# Swapping side chains at a nanobody–dUTPase interface

The target is deoxyuridine 5'-triphosphate nucleotidohydrolase from Hamiltosporidium.

Target sequence, numbered from its first residue: MTYTIKKIHHDAKVPHRQTSGSAGYDLYTCTSGKIAPETTAFIHTGILLEVPYLTLILPRSGLASKHLIDVSGEYIPPNKLQEIVVCVTNYGKEEFIYNVNDRIAQMVFTFCN

Starting nanobody, numbered the same way and serving as the first template: QVQLVESGGGLVQAGGSLRLSCAASGFTVSTNTMGWYRQAPGKEREFVAAILPFDGDTYYADSVKGRFTISRDNAKNTVYLQMNSLKPEDTAVYYCAVNRRGAITDPDGADYWGQGTQVTVSS

A model of the two together, with the target as the first chain:
Amino acid sequence: MTYTIKKIHHDAKVPHRQTSGSAGYDLYTCTSGKIAPETTAFIHTGILLEVPYLTLILPRSGLASKHLIDVSGEYIPPNKLQEIVVCVTNYGKEEFIYNVNDRIAQMVFTFCN
Amino acid sequence: QVQLVESGGGLVQAGGSLRLSCAASGFTVSTNTMGWYRQAPGKEREFVAAILPFDGDTYYADSVKGRFTISRDNAKNTVYLQMNSLKPEDTAVYYCAVNRRGAITDPDGADYWGQGTQVTVSS
């Protein structure tokens, strides 16, 4: 059983647990960029993950209400090594601008038996 | 729009070397996970090697560790597989692939594939 959470970009920020007792972790961008209206972008966290859990990538409520941003519901299978990359669609009329270490999504581990 | 074109395959004697190239267009190799996979006759496609975006960490299947080296040339937008100490078991069609979000060792994680290049290792 392997636990890997590793930075693969010098500006990456290790996912931070939101609160004590929470299964949710904040995901941070490791790059800056822009998402034009009605387009989809893949945003790098620069975090390589391999854990024995099914991992869900979920939106943050503040982004949806404030910027008309949708984070596509995604999952990372258990025991598969991959970078956490967040798929974001801008449904707004204006460019969505993000900066290094902005919180762009959250991840939740599923502890199924 | 996305294209991956492999080259450099051929016939080589056991113990020999080959260098495969994968010219990419429609995306930037240095900001994507790039991989080499291979498929022997009658078998499923299997992972060979990957190079991760940014820092360029590399990963290898156990069967090729120490013998194969994946690398990239960002100016040419090209990925390479240097294959040394080749064995007859390395005979396969070798494919270059880009993986934007999937598991790096899983062929199902790849988004786009090249056409493949044949490598044949004679004893």

All structures and effects described here come from computation on modelled interfaces; none was measured in an experiment.

## The tip of CDR2

What happens when Phe54, in the binder's CDR2 loop, becomes threonine (F54T)? The modelled interface deteriorates sharply, and the template stays as it was. In the template, Phe54 rests against the target's Ile8, His9, Cys30 and His44. With threonine there, the model finds no reliable placement for the residue. A likely reason is size: threonine is much smaller than phenylalanine and cannot cover the same surface.

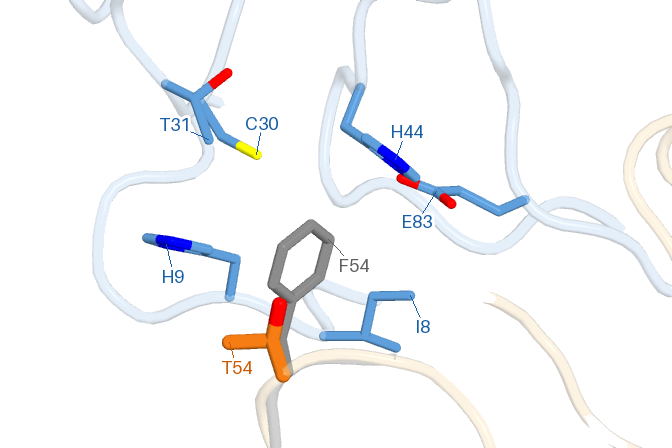
F54T in close-up, with the old side chain gray, the new one orange and target residues including Ile8, His9, Cys30 and His44 in blue, laid onto the earlier pose. In every panel, a dashed line is a polar contact in that particular model; only those that persist from model to model count as bonds in the text.

Does the same position accept alanine (F54A)? This swap is computed to be strongly unfavorable, so Phe54 remains. The contacts at stake are again those with the target's Ile8, His9, Cys30 and His44, and the alanine mutant has no dependable pose from which to read new ones. Alanine is nonpolar, but it keeps almost none of the bulk of phenylalanine, which probably matters here.

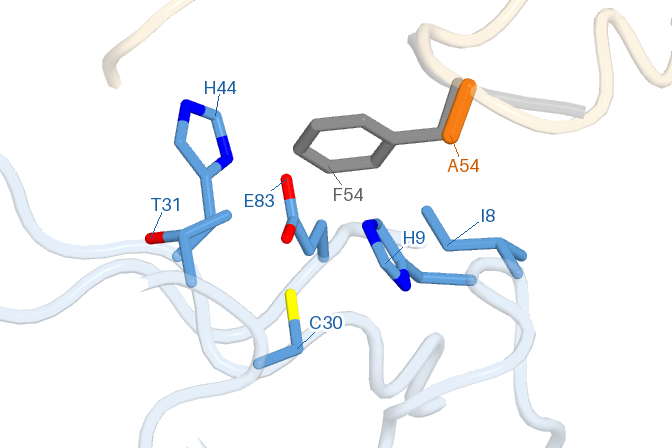
F54A in close-up, laid onto the earlier pose, beside target residues Ile8, His9, Cys30 and His44.

And leucine, which is both nonpolar and fairly large (F54L)? Predicted affinity falls steeply once more, and the swap is dropped. The modelled position of Leu54 is not trustworthy, so its contacts cannot be compared with those of Phe54. Since leucine is greasy but has no ring, the inference is that this pocket favors an aromatic side chain and not just any nonpolar one.

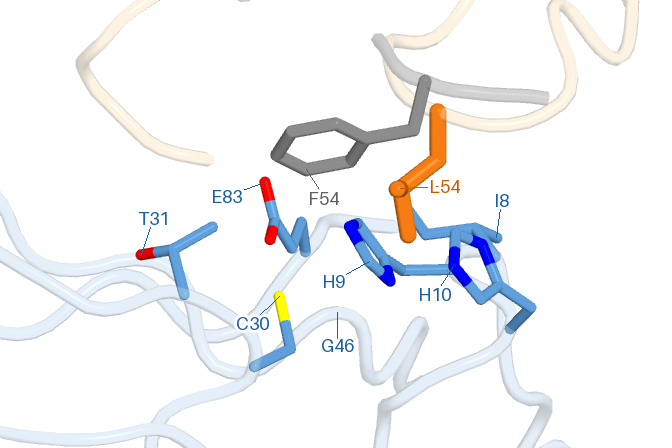
F54L in close-up, laid onto the earlier pose, with target residues Ile8, His9 and Cys30 among those drawn.

## CDR3 and the flank of CDR2

How does a double mutant in the binder's CDR3 fare, with Arg101 changed to lysine and Gly102 to serine (R101K + G102S)? It comes out far behind in the prediction, and neither swap is kept. In the template, Arg101 packs against the target's Phe42, Glu74 and Val85, forms a salt bridge with Glu74, and hydrogen-bonds through its backbone to Gln82. Gly102 only grazes Leu81 and Gln82. Neither new residue is placed with confidence. Lysine keeps the positive charge, so charge alone does not seem to be enough, but the two swaps cannot be separated.

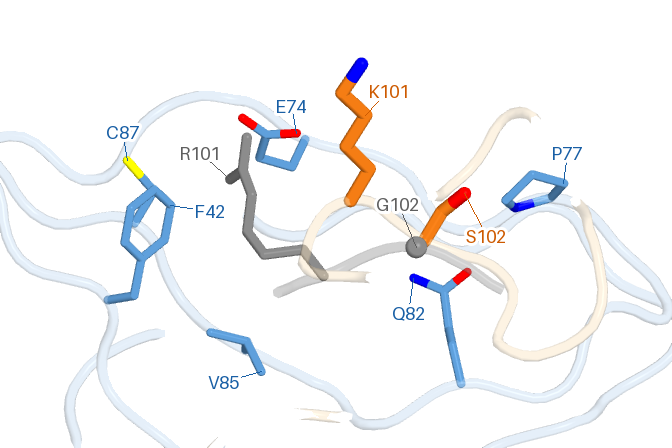
R101K + G102S in close-up, laid onto the earlier pose, near target residues Phe42, Glu74, Gln82 and Val85.

What if two CDR2 residues change together, Leu52 to isoleucine and Tyr59 to tryptophan (L52I + Y59W)? The predicted effect is strongly negative, and the template is unchanged. Before the swaps, Leu52 packs on the target's Leu48, while Tyr59 packs on Leu48 and Leu81. Afterwards neither position is modelled reliably. Both new side chains are nonpolar or aromatic, like the old ones, so general chemistry does not explain the size of the drop, nor show which swap is responsible.

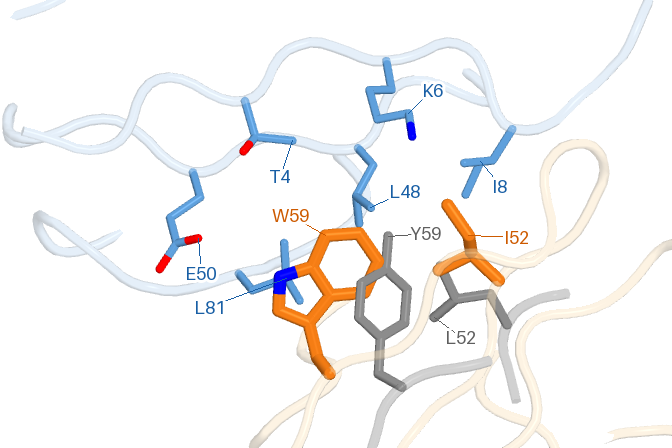
L52I + Y59W in close-up, with target residues Ile8, Leu48 and Leu81 among those drawn.

Can Arg100 in CDR3 be turned into an aspartate (R100D)? The modelled interface becomes much worse, and Arg100 stays. In the template it lies against Phe42, on a strand of the target; Asp100 has no reliable pose. The swap replaces a long side chain with a short one and reverses its charge, and a short, charged group is probably a poor partner for an aromatic ring.

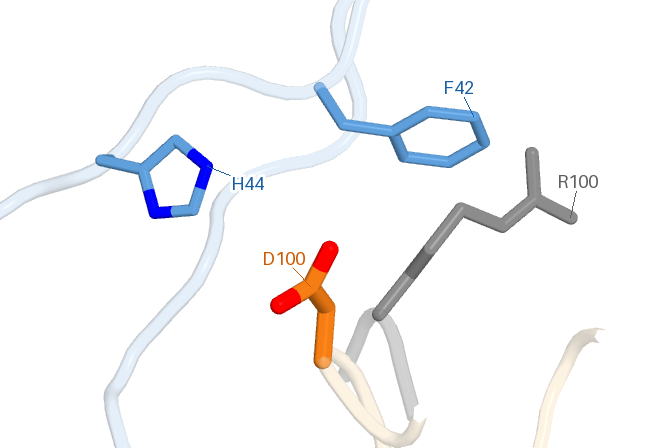
R100D in close-up, beside target residues Phe42 and His44.

What do two asparagines do in CDR2, replacing Leu52 and Asp55 (L52N + D55N)? The mutant is computed to be highly unfavorable, and both swaps are discarded. Leu52 had packed on the target's Leu48. Asp55 had packed on Ile8, with a hydrogen bond between the two backbones. Neither asparagine is placed with confidence. Putting a polar side chain against Leu48 may well be costly, though the pair does not reveal how much each swap contributes.

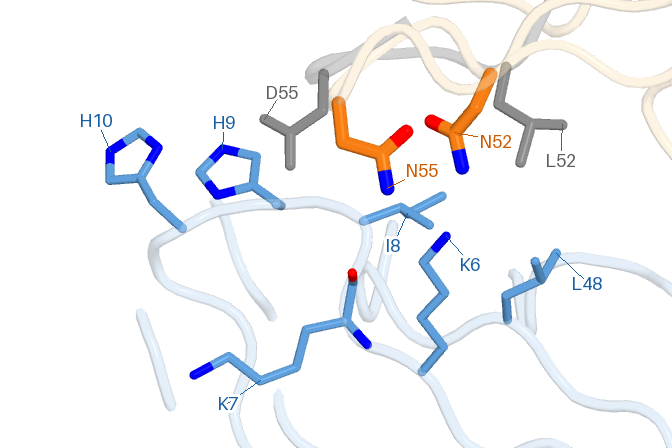
L52N + D55N in close-up, laid onto the earlier pose, with target residues Ile8, His9 and Leu48 among those drawn.

## CDR3 beside the Lys80–Glu83 stretch

What does a lysine do in place of the small Ala103 in CDR3 (A103K)? It comes out ahead in the prediction, so Lys103 joins the template. Ala103 had packed on the target's Lys80 and hydrogen-bonded to Gln82 through its backbone; Lys103 instead packs on Gln82. Nearby, Gly102 gains a backbone hydrogen bond with Glu83, while Arg101 and Ile104 lose backbone hydrogen bonds to Gln82 and Leu81, and Arg101 no longer packs on Val85. With contacts both gained and lost, the list does not clearly account for the improvement.

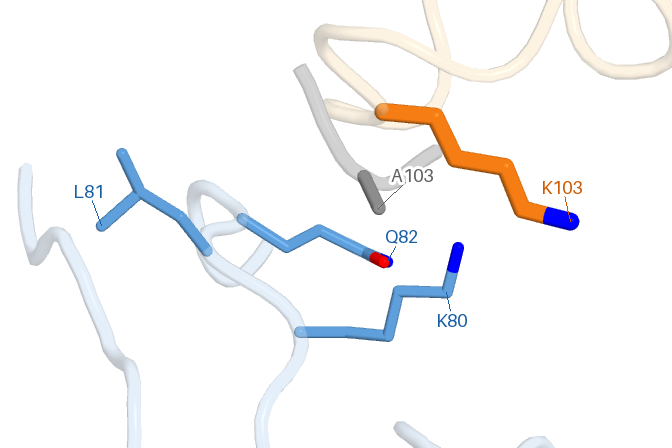
A103K in close-up, beside target residues Lys80, Leu81 and Gln82.

## CDR2 over Leu48, and its neighbors

With Lys103 in place, what does a tyrosine do at position 52 (L52Y)? The prediction barely moves, and the template keeps Leu52. The leucine packs on the target's Ile8 and Leu48; Tyr52 packs on Leu48 and Leu81 and adds a side-chain hydrogen bond to the backbone of Leu81. Elsewhere, Lys103 now packs on Glu74, but Gly102 loses its hydrogen bond with Glu83 and Ile104 its packing on Leu81. The gains and losses may roughly cancel.

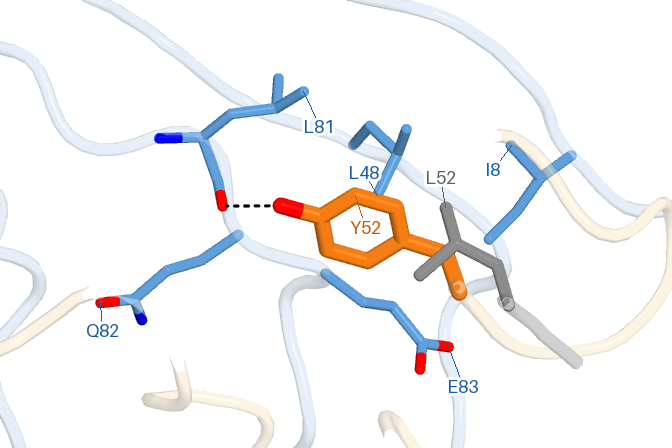
L52Y in close-up, with target residues Ile8, Leu48, Leu81, Gln82 and Glu83.

Do two lysines suit CDR3, replacing Arg101 and Ile104 (R101K + I104K)? Predicted affinity drops severely, and both are left out. In the current template, Arg101 packs on the target's Phe42, and Ile104 on Leu81 and Gln82. The model gives no dependable position for either lysine. A charged side chain where Ile104 met Leu81 is a plausible problem, but the swaps were made together, so the blame cannot be assigned.

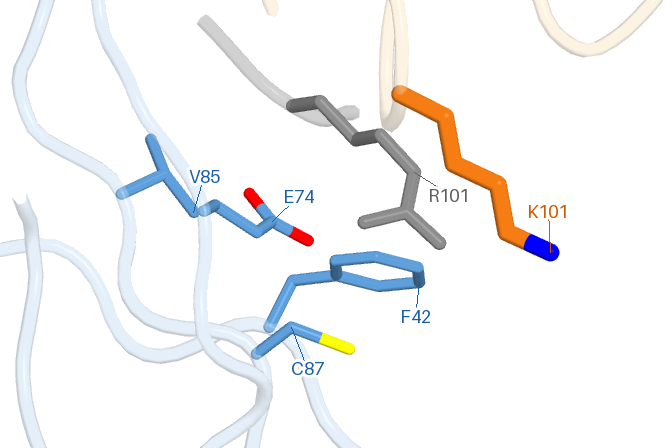
R101K, from the mutant R101K + I104K, in close-up, laid onto the earlier pose near target residues Phe42, Glu74 and Val85.

What follows when Asp55 in CDR2 becomes threonine (D55T)? The modelled interface improves, and Thr55 enters the template. The listed contacts are the same before and after: packing on the target's Ile8 and a backbone-to-backbone hydrogen bond with it. What does change is the charge. A neutral side chain probably sits more comfortably against nonpolar Ile8 than a negatively charged one.

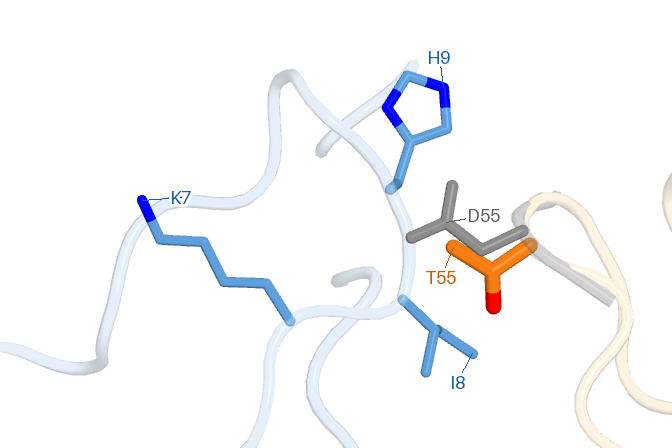
D55T in close-up, beside target residues Lys7, Ile8 and His9.

How does phenylalanine perform at position 52 when Asn99 in CDR3 also becomes serine (L52F + N99S)? The predicted effect is positive, and both swaps are carried forward. Leu52 touched only the target's Leu48 in this template, whereas Phe52 spans Leu48, Leu81 and Gln82. Asp57 also comes to pack on Leu48, while Gly102 loses its hydrogen bond with Glu83 and Ile104 its packing on Leu81 and Gln82. Residue 99 has no steady target contact in either form. The broader nonpolar surface of Phe52 is the likelier source of the gain, though N99S was not tested alone.

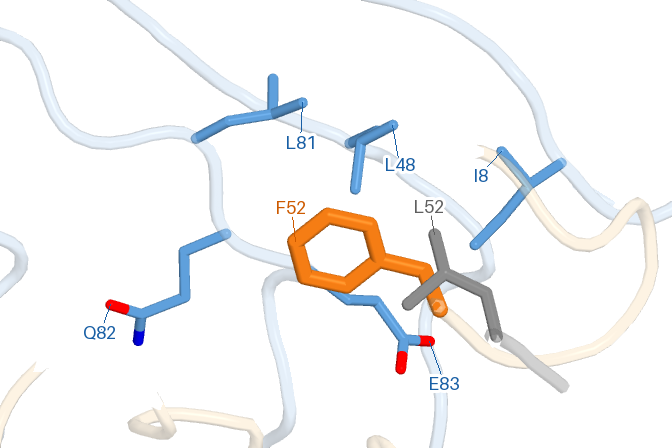
L52F, from the mutant L52F + N99S, in close-up, with target residues Leu48, Leu81 and Gln82 among those drawn.

Does Tyr59 in CDR2 need its ring and hydroxyl, or will leucine do (Y59L)? The two are computed to be about equal, so the template keeps its tyrosine. Tyr59 packs on the target's Leu81 and hydrogen-bonds through its side chain to the backbone of Asn79. Leu59 keeps the packing and loses the hydrogen bond, which suggests that this bond adds little to the prediction.

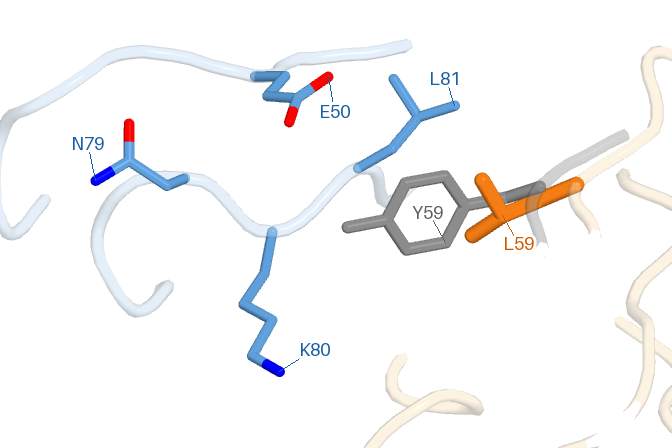
Y59L in close-up, beside target residues Glu50, Asn79, Lys80 and Leu81.

What if phenylalanine replaces both Tyr59 and Arg101 (Y59F + R101F)? This mutant falls behind in the prediction and is not adopted. Phe59 keeps its packing on the target's Leu81 but loses the hydrogen bond to Asn79. Phe101 packs on Phe42, Glu74 and Cys87, where Arg101 had packed on Phe42 alone, and Thr55 gains a side-chain hydrogen bond to the backbone of Ile8. More contact does not mean a better result here. Losing a positive charge near Glu74 may be part of the cost, but the pair leaves this open.

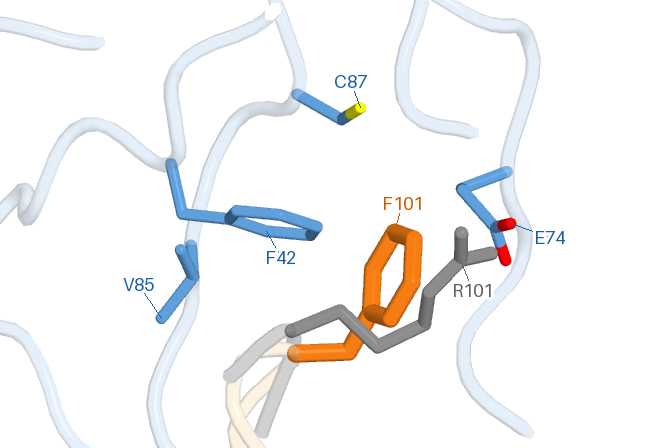
R101F, from the mutant Y59F + R101F, in close-up, near target residues Phe42, Glu74, Val85 and Cys87.

## CDR1 at His44, and the CDR3 glycine

Does a large aromatic side chain help at Thr31 in CDR1 (T31W)? The predicted effect is close to nil, and Thr31 stays. Both residues make the same hydrogen bond to the target's His44. That bond comes from the binder's backbone, which probably explains why the choice of side chain matters so little.

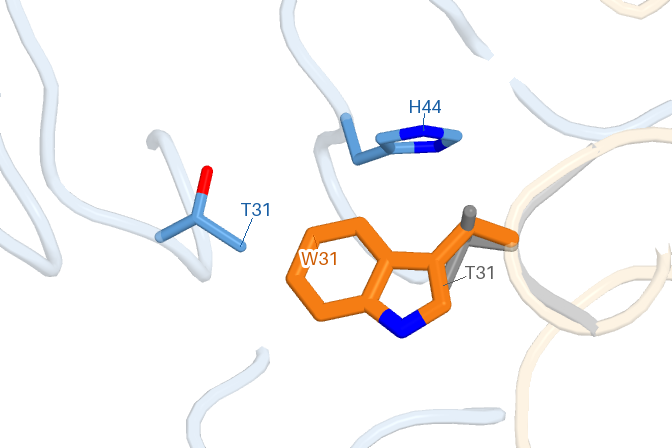
T31W in close-up, beside target residues Thr31 and His44.

Can Gly102 in CDR3 carry an asparagine (G102N)? The swap is computed to be unfavorable, and the glycine remains. Gly102 makes only slight contact with the target's Gln82, Glu83 and Val85. Asn102 adds a backbone hydrogen bond to Gln82, side-chain hydrogen bonds to the backbones of Glu83 and Val85, and packing on Ile84 and Val85, while Lys103 loses its packing on Gln82. The contacts alone do not explain why a mutant with so many additions fares worse.

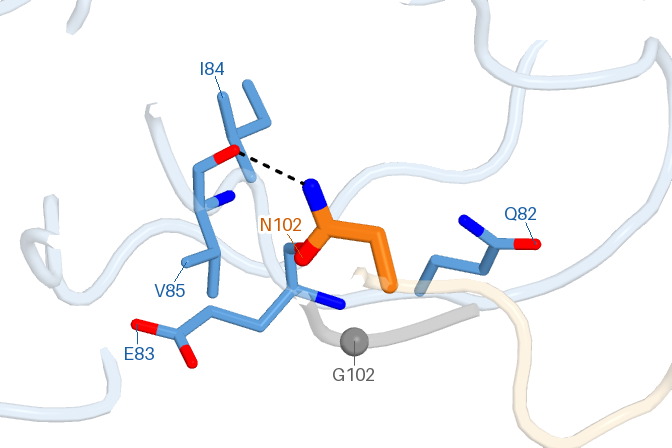
G102N in close-up, beside target residues Gln82, Glu83, Ile84 and Val85.

The best design overall is therefore the template carrying L52F, D55T, N99S and A103K, and its modelled interface is far better than that of the starting nanobody.

Final sequence: QVQLVESGGGLVQAGGSLRLSCAASGFTVSTNTMGWYRQAPGKEREFVAAIFPFTGDTYYADSVKGRFTISRDNAKNTVYLQMNSLKPEDTAVYYCAVSRRGKITDPDGADYWGQGTQVTVSS

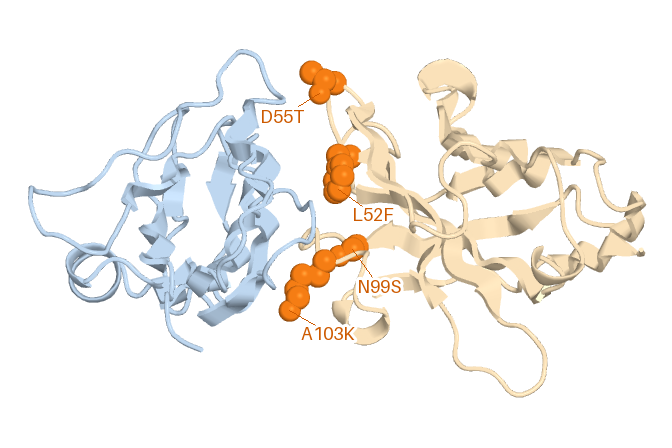
The whole final complex, with the target pale blue, the binder pale orange and the side chains that differ from the start shown as orange spheres.

## What this target wants from a binder

The predictions favor a CDR2 that presents aromatic, nonpolar surface. Position 54 asks for phenylalanine against Ile8, His9 and His44; threonine, alanine and leucine all cost heavily. Position 52, over Leu48 and Leu81, does best with phenylalanine, although that swap arrived with N99S. Tyrosine merely matched leucine there, and the mutants with isoleucine or asparagine did badly, each alongside a second swap. Position 55, next to Ile8, favors neutral threonine over aspartate. Position 59 tolerates leucine as well as tyrosine.

In CDR3, Arg100 is best left against Phe42, and an acidic residue there is to be avoided. Arg101 also looks worth keeping, since every mutant that changed it did worse, though always with another swap. Lysine is favored at 103, where the final model has it packing on Gln82 and hydrogen-bonding to the backbone of Tyr75. Glycine is the safer choice at 102. In CDR1, position 31 works through its backbone, so its side chain is fairly free. Asp57, which forms a salt bridge with the target's Lys6, was never varied, and keeping it is the cautious choice.

A wider lesson is that extra contacts do not guarantee a better prediction: G102N gained several and still lost ground.